# Antibody Fv design against an ArsR/SmtB family regulator

The target is a metalloregulator ArsR/SmtB family transcription factor from Gammaproteobacteria.

Target sequence: MASHAVELLKAMANEWRLMILCQLADGEKTVSELQSILGLSQSALSQHLAVLRRERVVSARKHAQSVSYSLAGEAAPKVMHTLHEVFCEAQGGE

Starting Fv, numbered sequentially along each chain: VH: DVQLVESGGGLVQPGGSRKLSCAASGFTFSDYHMHWVRQAPEMGLEWVAYINDEGDTTYYGDTVKGRFTISRDNPKNTLFLQMTSLRSEDTAMYYCARRKVYDGPKPQWFDYWGQGTSVTVSS VL: NIMLTQSPSSLAVSAGERVTMSCKSTQSHLYGSIFPNPLAWYQQKPGQSPKLLIYWTSNRASGVPDRFTGSGSGTDFTLTINSVQPEDLAVYYCHQNDVPRTFGGGTKLEIK

In silico complex, binder last:
Amino acid sequence: MASHAVELLKAMANEWRLMILCQLADGEKTVSELQSILGLSQSALSQHLAVLRRERVVSARKHAQSVSYSLAGEAAPKVMHTLHEVFCEAQGGE
Amino acid sequence: DVQLVESGGGLVQPGGSRKLSCAASGFTFSDYHMHWVRQAPEMGLEWVAYINDEGDTTYYGDTVKGRFTISRDNPKNTLFLQMTSLRSEDTAMYYCARRKVYDGPKPQWFDYWGQGTSVTVSS
Amino acid sequence: NIMLTQSPSSLAVSAGERVTMSCKSTQSHLYGSIFPNPLAWYQQKPGQSPKLLIYWTSNRASGVPDRFTGSGSGTDFTLTINSVQPEDLAVYYCHQNDVPRTFGGGTKLEIK
């Protein structure tokens, strides 16, 4: 239980990986779409996605010559929601 | 000094084809993702196409998808835009712009644009 | 698709005045407030190509005077010029490096 939670947090504790998760929260994106948004090298993007996929935070779907990613499971979205509420929630105070 | 020099514009009839070039110098071209952005007369900027640093991934704006092809020749420091089935609404100044490949903690931005080459589609 | 709406479309001010212009996205990214979208501002002076002014919402590009500041979050972004100079005559465009990749329609700044 504790080691599982630690591995999830380690997978999310990176600016690029958290940014990837934020992008995927709006829906599925192809690898080429993610690269064009983020500006990473293909190898760096692939490494980040592999980390997220290993921890089952994202899932991959193949179609013809393209690979698409989407959020998987409930844990990472709940962590992201909490971060949103703690650090960035100002909308209710308007 | 960083330079991006577009060429290959000019007058072309509707339905015609045109290939634009962008010659890069003063920097390591293969360290950059490249883009084409256009600006119609008296209009704003419209993003046209993207190609990654190695040239194996491309992405197009909806208005040009299926008609335009972006490519690059890294040994020759040159970016291309092959345009086909040209329409009057493709009339614009075409800019190339670079975006650094950066694997550190922050996204990068278009930090340099060429001077542009003009394409006019008219009968 | 995501659209960027800039306002006003044009304005005229005297040198030394403070100017604020707006860029609004038609969609809020679900968690964009955790990591703001990489919104950039470009300056295009008459007869010139665009020049990067602000990146990642609030960071000034190299060589940009500190009178230029960017801010915003969610769907609402602003560019402020604290004391406008004659050389700031330009059209200012916002840009989101998202899918689809878009520019705002521009705000033309004139100096009286």
């Amino acid at each position: 239980m504790a080691s599982h939670a630690v591995e999830l947090l380690k997978a999310m504790a990176n600016e690029w990986r958290l940014m990837i998760l934020c992008q995927l929260a709006d829906g599925e994106k192809t690898v080429s779409e993610l690269q064009s948004i983020l500006g990473l090298s293909q190898s760096a993007l692939s490494q980040h996605l592999a980390v997220l996929r290993r921890e089952r935070v994202v899932s991959a779907r193949k179609h013809a010559q393209s690979v698409s990613y989407s959020l998987a499971g409930e844990a990472a979205p709940k962590v992201m929601h909490t971060l949103h509420e703690v650090f960035c929630e100002a909308q209710g105070g308007e | 000094d960083v330079q991006l020099v577009e060429s290959g514009g000019g007058l072309v009839q509707p339905g015609g084809s045109r290939k634009l070039s962008c010659a890069a110098s003063g920097f390591t071209f293969s360290d950059y993702h490249m883009h084409w952005v256009r600006q119609a007369p008296e209009m704003g900027l419209e993003w046209v196409a993207y190609i990654n640093d190695e040239g194996d991934t491309t992405y197009y704006g909806d208005t040009v998808k299926g008609r335009f092809t972006i490519s690059r020749d890294n040994p020759k420091n040159t970016l291309f835009l092959q345009m086909t089935s040209l329409r009057s609404e493709d009339t614009a100044m075409y800019y190339c712009a670079r975006r650094k490949v950066y694997d550190g903690p922050k996204p990068q931005w278009f930090d340099y644009w060429g001077q542009g080459t003009s394409v006019t589609v008219s009968s | 698709n995501i659209m960027l709406t800039q306002s006003p479309s044009s304005l005229a001010v005297s040198a030394g005045e403070r100017v604020t212009m707006s860029c609004k996205s038609t969609q809020s990214h679900l968690y964009g407030s955790i990591f703001p979208n990489p919104l950039a501002w470009y300056q295009q002076k008459p007869g010139q190509s665009p020049k990067l002014l602000i990146y990642w919402t609030s960071n000034r590009a190299s060589g940009v005077p500190d009178r230029f500041t960017g801010s915003g979050s969610g769907t609402d972004f602003t560019l402020t010029i604290n004391s406008v100079q004659p050389e700031d005559l330009a059209v200012y465009y916002c840009h989101q490096n998202d899918v689809p990749r878009t520019f705002g329609g521009g705000t033309k700044l004139e100096i009286k």

All structures and outcomes here are computed predictions of the interface, not measurements.

## Round 1: VH D56N and VL Y31E

The pair ranks worse than the starting design. VL Y31 in CDR-L1 lies against target C22, A25, M80, H81 and H84 and hydrogen-bonds to the P77 backbone, while VH D56 in CDR-H2 only grazes target Q42. The variant has no reliable pose, so neither swap can be singled out.

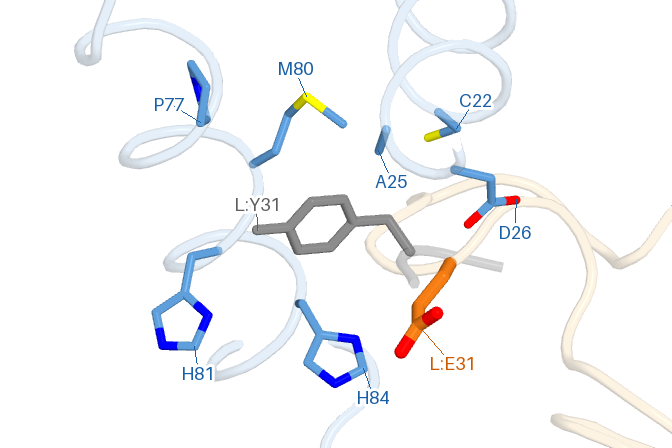
VL Y31E overlaid on the earlier pose near target C22, M80 and H84, with the old side chain gray, the new one orange and target residues blue. The close-ups each come from a single predicted structure, whose polar contacts are dashed; the text goes by what most predictions agree on, which may be fewer bonds.

## Round 2: VH D56G, VH P107R and VL W56Q

This set also ranks worse, and its placement is uncertain. VH P107 in CDR-H3 rests on target W16 and M19, and VL W56 in CDR-L2 also covers M19. Polar replacements plausibly suit this hydrophobic patch poorly, though glycine at VH 56 may contribute by loosening its loop.

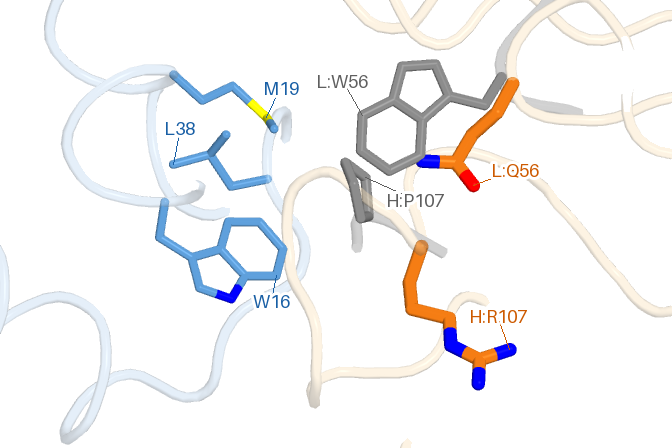
VH P107R and VL W56Q overlaid on the earlier pose by target W16, M19 and L38.

## Round 3: VH D53N, VH D103Q and VL Y31E

Predicted binding is far weaker. VH D103 in CDR-H3 hydrogen-bonds to target W16 and S41 and touches L40 and A44, whereas VH D53 only brushes target Q35. A longer, neutral glutamine may not fit the aspartate's site, but with VL Y31 also replaced and no dependable pose, the cause stays open.

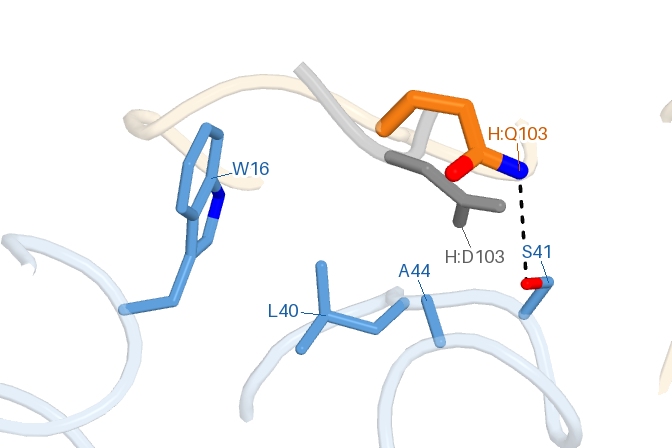
VH D103Q with target W16, L40, S41 and A44.

## Round 4: VH P105D and VL N97H

The variant ranks worse. VL H97 in CDR-L3 improves on asparagine's faint contact, bonding to the target S36 backbone and leaning on I37. However, VH D105 loses proline's light touch on target E15 and W16, and VH D103 gives up target A44 and its S41 backbone bond. Removing the proline may unsettle CDR-H3.

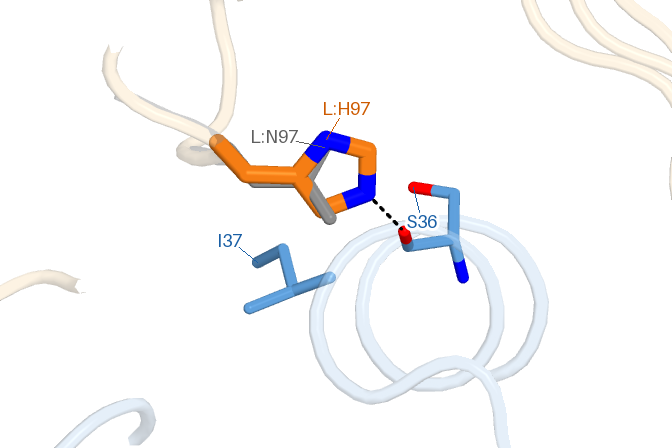
VL N97H beside target S36 and I37.

## Round 5: VH E54D, VH W109A and VL Y31E

Together these rank better and become the running best. Neither VH position holds a steady target contact before or after. VL E31 retains only a slight touch on target H84, and VL S33 loses H84 and C88. The contacts do not explain the gain, but they show that the tyrosine is dispensable in this combination.

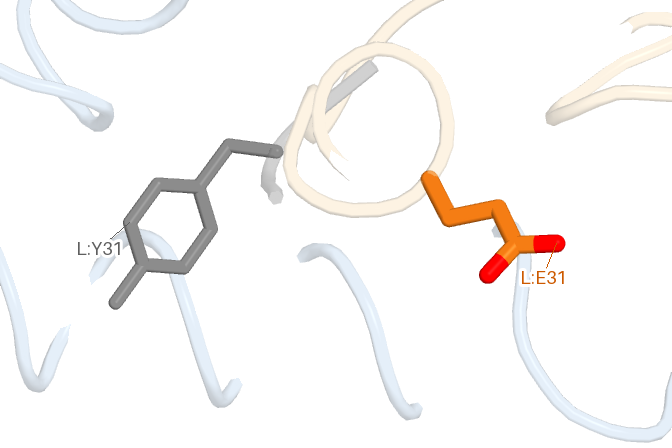
VL Y31E, with the old binder overlaid on the new pose and no target residue close enough to draw.

## Round 6: VH N52Q, VH Y59Q and VH P107M

Against the new running best, predicted binding is much weaker, and no trustworthy pose emerges. VH N52 had bonded to target Q35, VH Y59 had lain along target S32, E33 and S36, and VH P107 had covered target W16 and M19. All three replacements are more flexible, which may cost the fit on both helices.

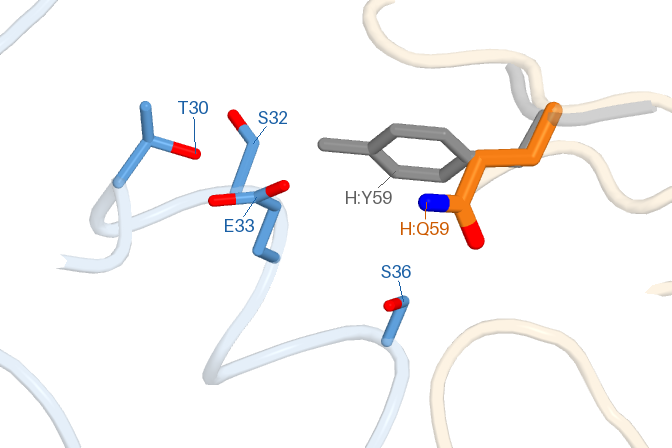
VH Y59Q overlaid on the earlier pose near target S32, E33 and S36.

## Round 7: VH Y102P and VL R101W

The two swaps rank better and are carried forward. In CDR-H3, VH P102 trades a backbone hydrogen bond with target G39 for packing against W16, G39 and L40. Proline has no backbone NH to donate, but its compact ring seems to suit this nonpolar spot. In CDR-L3, VL W101 still rests on target S36, without arginine's hydrogen bonds.

Nearby, VH D53 gains a bond to target Q35, VH V101 reaches L40 and VL L30 meets Q23, while VH Y59, R99 and D103 each lose a contact. Closer packing may outweigh the lost bonds, though the credit belongs to the pair.

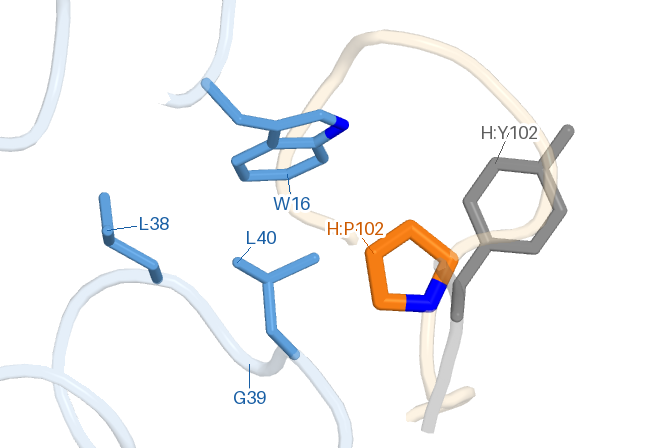
VH Y102P among target W16, L38, G39 and L40.

## Round 8: VH D56S, VH P102Y and VL W101P

Predicted binding weakens. The restored VH Y102 recovers its backbone bond to target G39, and VH D103 regains bonds to target W16 and S41. Yet the proline's packing disappears, as do contacts with target Q35 and L40 from neighboring residues. VH S56 and VL P101 make no lasting contact, so the recovered bonds apparently fail to cover the losses.

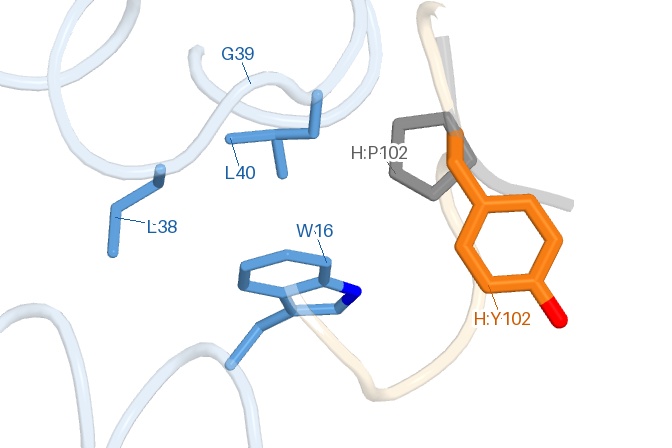
VH P102Y with target W16, L38, G39 and L40.

## Round 9: VH P105L and VL G32L

This pair ranks far worse. VH L105 loses proline's contact with target E15. In CDR-L1, VL G32 had bonded through its backbone to target H84, whereas leucine merely skims C22, H81 and H84. Proline and glycine both shape loop backbones, so altered loop geometry is a plausible cause.

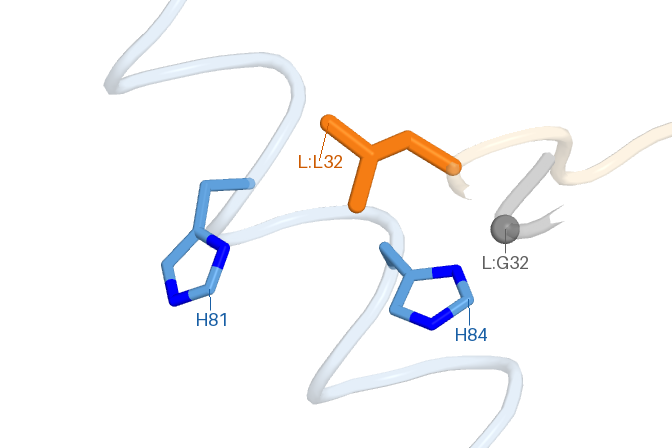
VL G32L near target H81 and H84.

## Round 10: VH H33T and VH D56T

A large drop in predicted binding follows, with no convincing pose. VH H33 in CDR-H1 sits against target Q35 and G39 and bonds to the G39 backbone. Threonine probably cannot reproduce that ring's fit, although the swap at VH 56, beside target Q42, may share the blame.

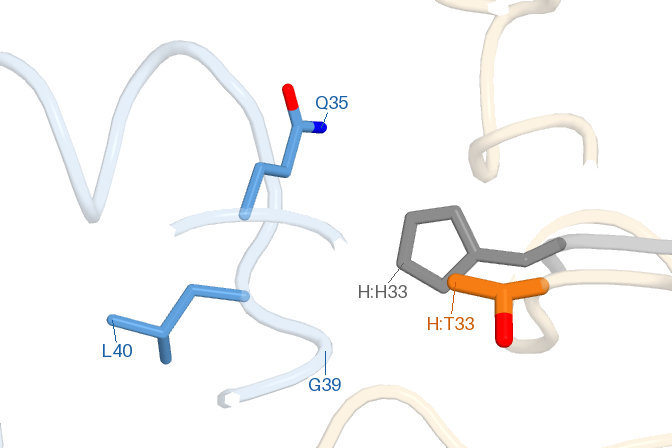
VH H33T with target Q35, G39 and L40.

## Round 11: VH D56T and VH K100F

The design ranks worse. VH T56 grazes target Q42 just as aspartate did, while VH F100 loses lysine's marginal contact with target G39. VH H33 shifts its bond from target G39 to L40, and VH P105 gains W16 and M19. VH N52 and Y59, however, lose contacts with target Q35 and E33, suggesting a rearrangement at CDR-H2's expense.

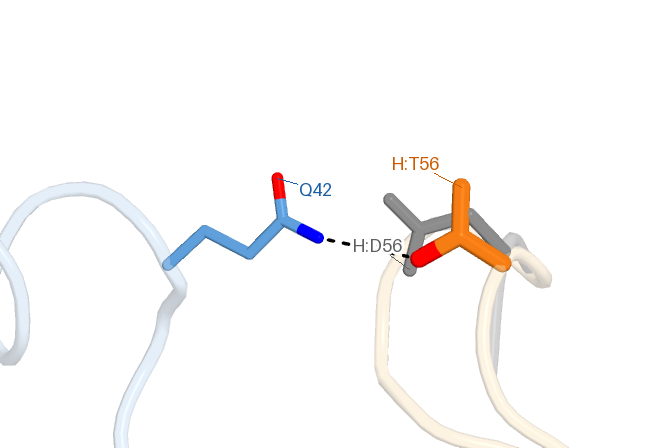
VH D56T beside target Q42.

## Round 12: VH D56S, VH P102Y and VL E31Y

Predicted binding is weaker with these three. VH S56 bonds to target Q42, VL Y31 returns to target A25, M80, H81 and H84, and the bonds of VH Y102 and D103 reappear. As in round 8, though, packing by VH P102 and V101 is lost, along with contacts to target Q35. The repeat points toward proline at VH 102, but both rounds also carry VH D56S.

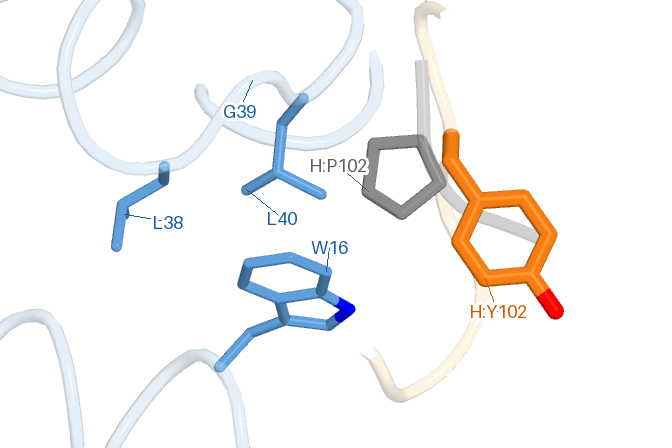
VH P102Y alongside target W16, L38, G39 and L40.

## Round 13: VH H33Y and VH R99I

These swaps rank far worse and leave the pose unresolved. VH R99 in CDR-H3 bonds to the backbone of target S36 and I37, where a helix ends and exposes its carbonyls. Isoleucine's side chain cannot donate such bonds, and tyrosine may be too large for the VH H33 site next to target G39.

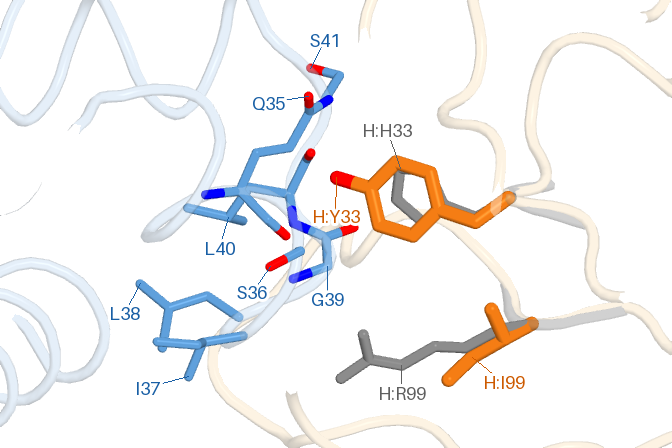
VH H33Y and VH R99I overlaid on the earlier pose along target Q35 to S41.

## Round 14: VH Y50F and VL L30R

Predicted binding falls sharply, and the complex cannot be placed reliably. VH Y50 had rested on target S36, and VL L30 on target Q23. Phenylalanine removes only a hydroxyl, while arginine brings length and charge to a packing position, but their effects cannot be separated.

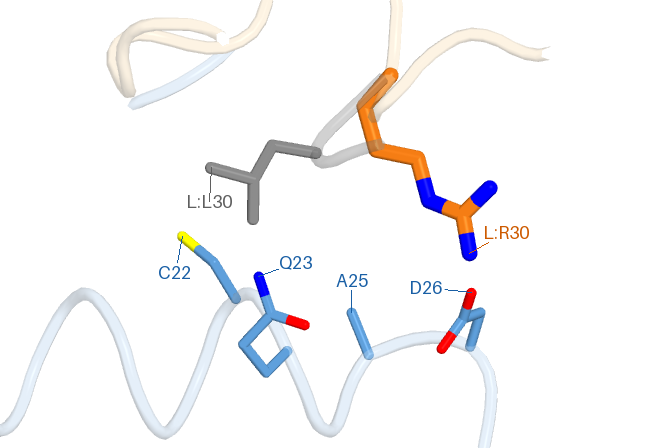
VL L30R overlaid on the earlier pose near target C22, Q23, A25 and D26.

## Round 15: VH D56N and VL P38L

The pair ranks better and becomes the running best. VH N56 turns a glancing contact with target Q42 into a hydrogen bond, as suits two amides. VL L38 in CDR-L1 adds hydrophobic packing on target I37, where proline had no stable contact, though VL G32 loses its bond to target H84. Either gain could matter, and VH D56N ranked worse with a different partner in round 1.

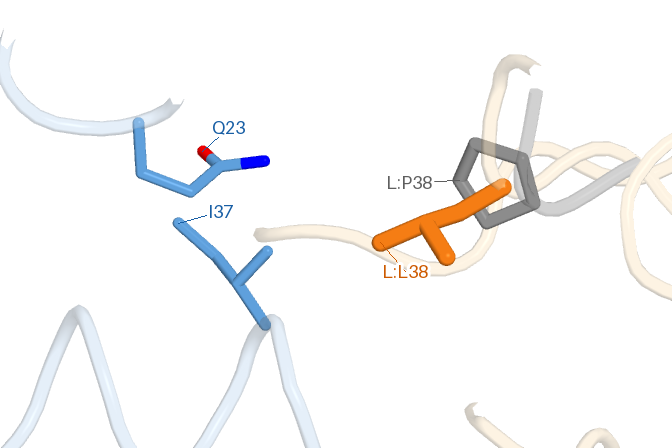
VL P38L near target Q23 and I37.

## Round 16: VH H33D and VH V101S

The result ranks far worse, without a credible pose. Aspartate lacks histidine's ring for packing on target Q35 and G39 and is a poor partner for a backbone carbonyl. Serine at VH 101 removes valine's nonpolar surface from target L40 and S41. Both changes plausibly disturb the hold on this loop.

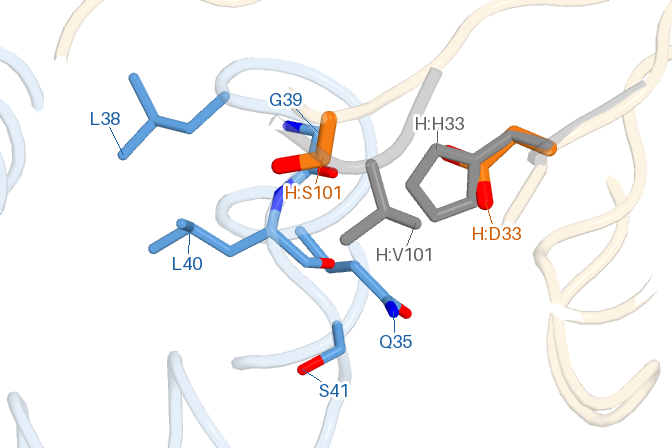
VH H33D and VH V101S overlaid on the earlier pose by target Q35, G39, L40 and S41.

## The overall best design

The round 15 design ranks far better than the start and has a confidently predicted interface. It carries VH E54D, D56N, Y102P and W109A, with VL Y31E, P38L and R101W.

Final sequence: VH: DVQLVESGGGLVQPGGSRKLSCAASGFTFSDYHMHWVRQAPEMGLEWVAYINDDGNTTYYGDTVKGRFTISRDNPKNTLFLQMTSLRSEDTAMYYCARRKVPDGPKPQAFDYWGQGTSVTVSS VL: NIMLTQSPSSLAVSAGERVTMSCKSTQSHLEGSIFPNLLAWYQQKPGQSPKLLIYWTSNRASGVPDRFTGSGSGTDFTLTINSVQPEDLAVYYCHQNDVPWTFGGGTKLEIK

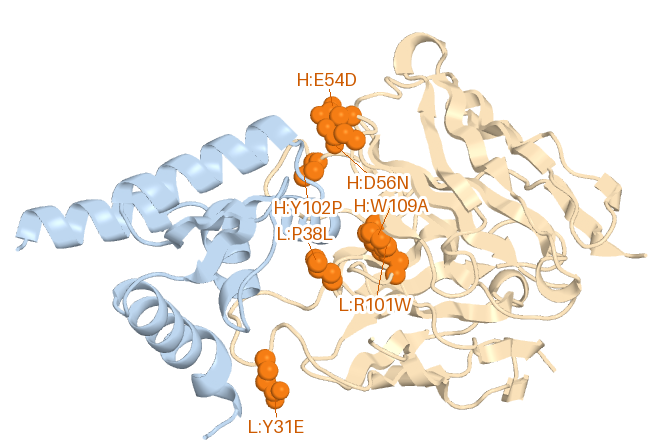
The whole final complex, with the target pale blue, the binder pale orange and side chains that differ from the start as orange spheres.

## What this target wants

The predictions favor hydrogen-bond donors where the target's S32–L38 helix ends: VH R99 for the S36 and I37 backbone, and VH H33 for G39. Short polar side chains at VH 52, 53 and 56 meet target Q35 and Q42. Aromatic VH Y50, VH Y59 and VL W101 surround target S36, and VL L38 covers I37.

Elsewhere they favor nonpolar packing. VH V101, P102, P105 and P107 fit against target E15, W16, M19 and L40, while VL L30, I34, F35 and W56 cover target L18, M19, C22, L83, H84 and C88.

They disfavor combinations that replace VH H33 or R99, remove the CDR-H3 prolines, enlarge VL G32, or put polar groups against target W16 and M19. Added contacts alone do not ensure a better rank, and because every swap came with others, these preferences remain inferences.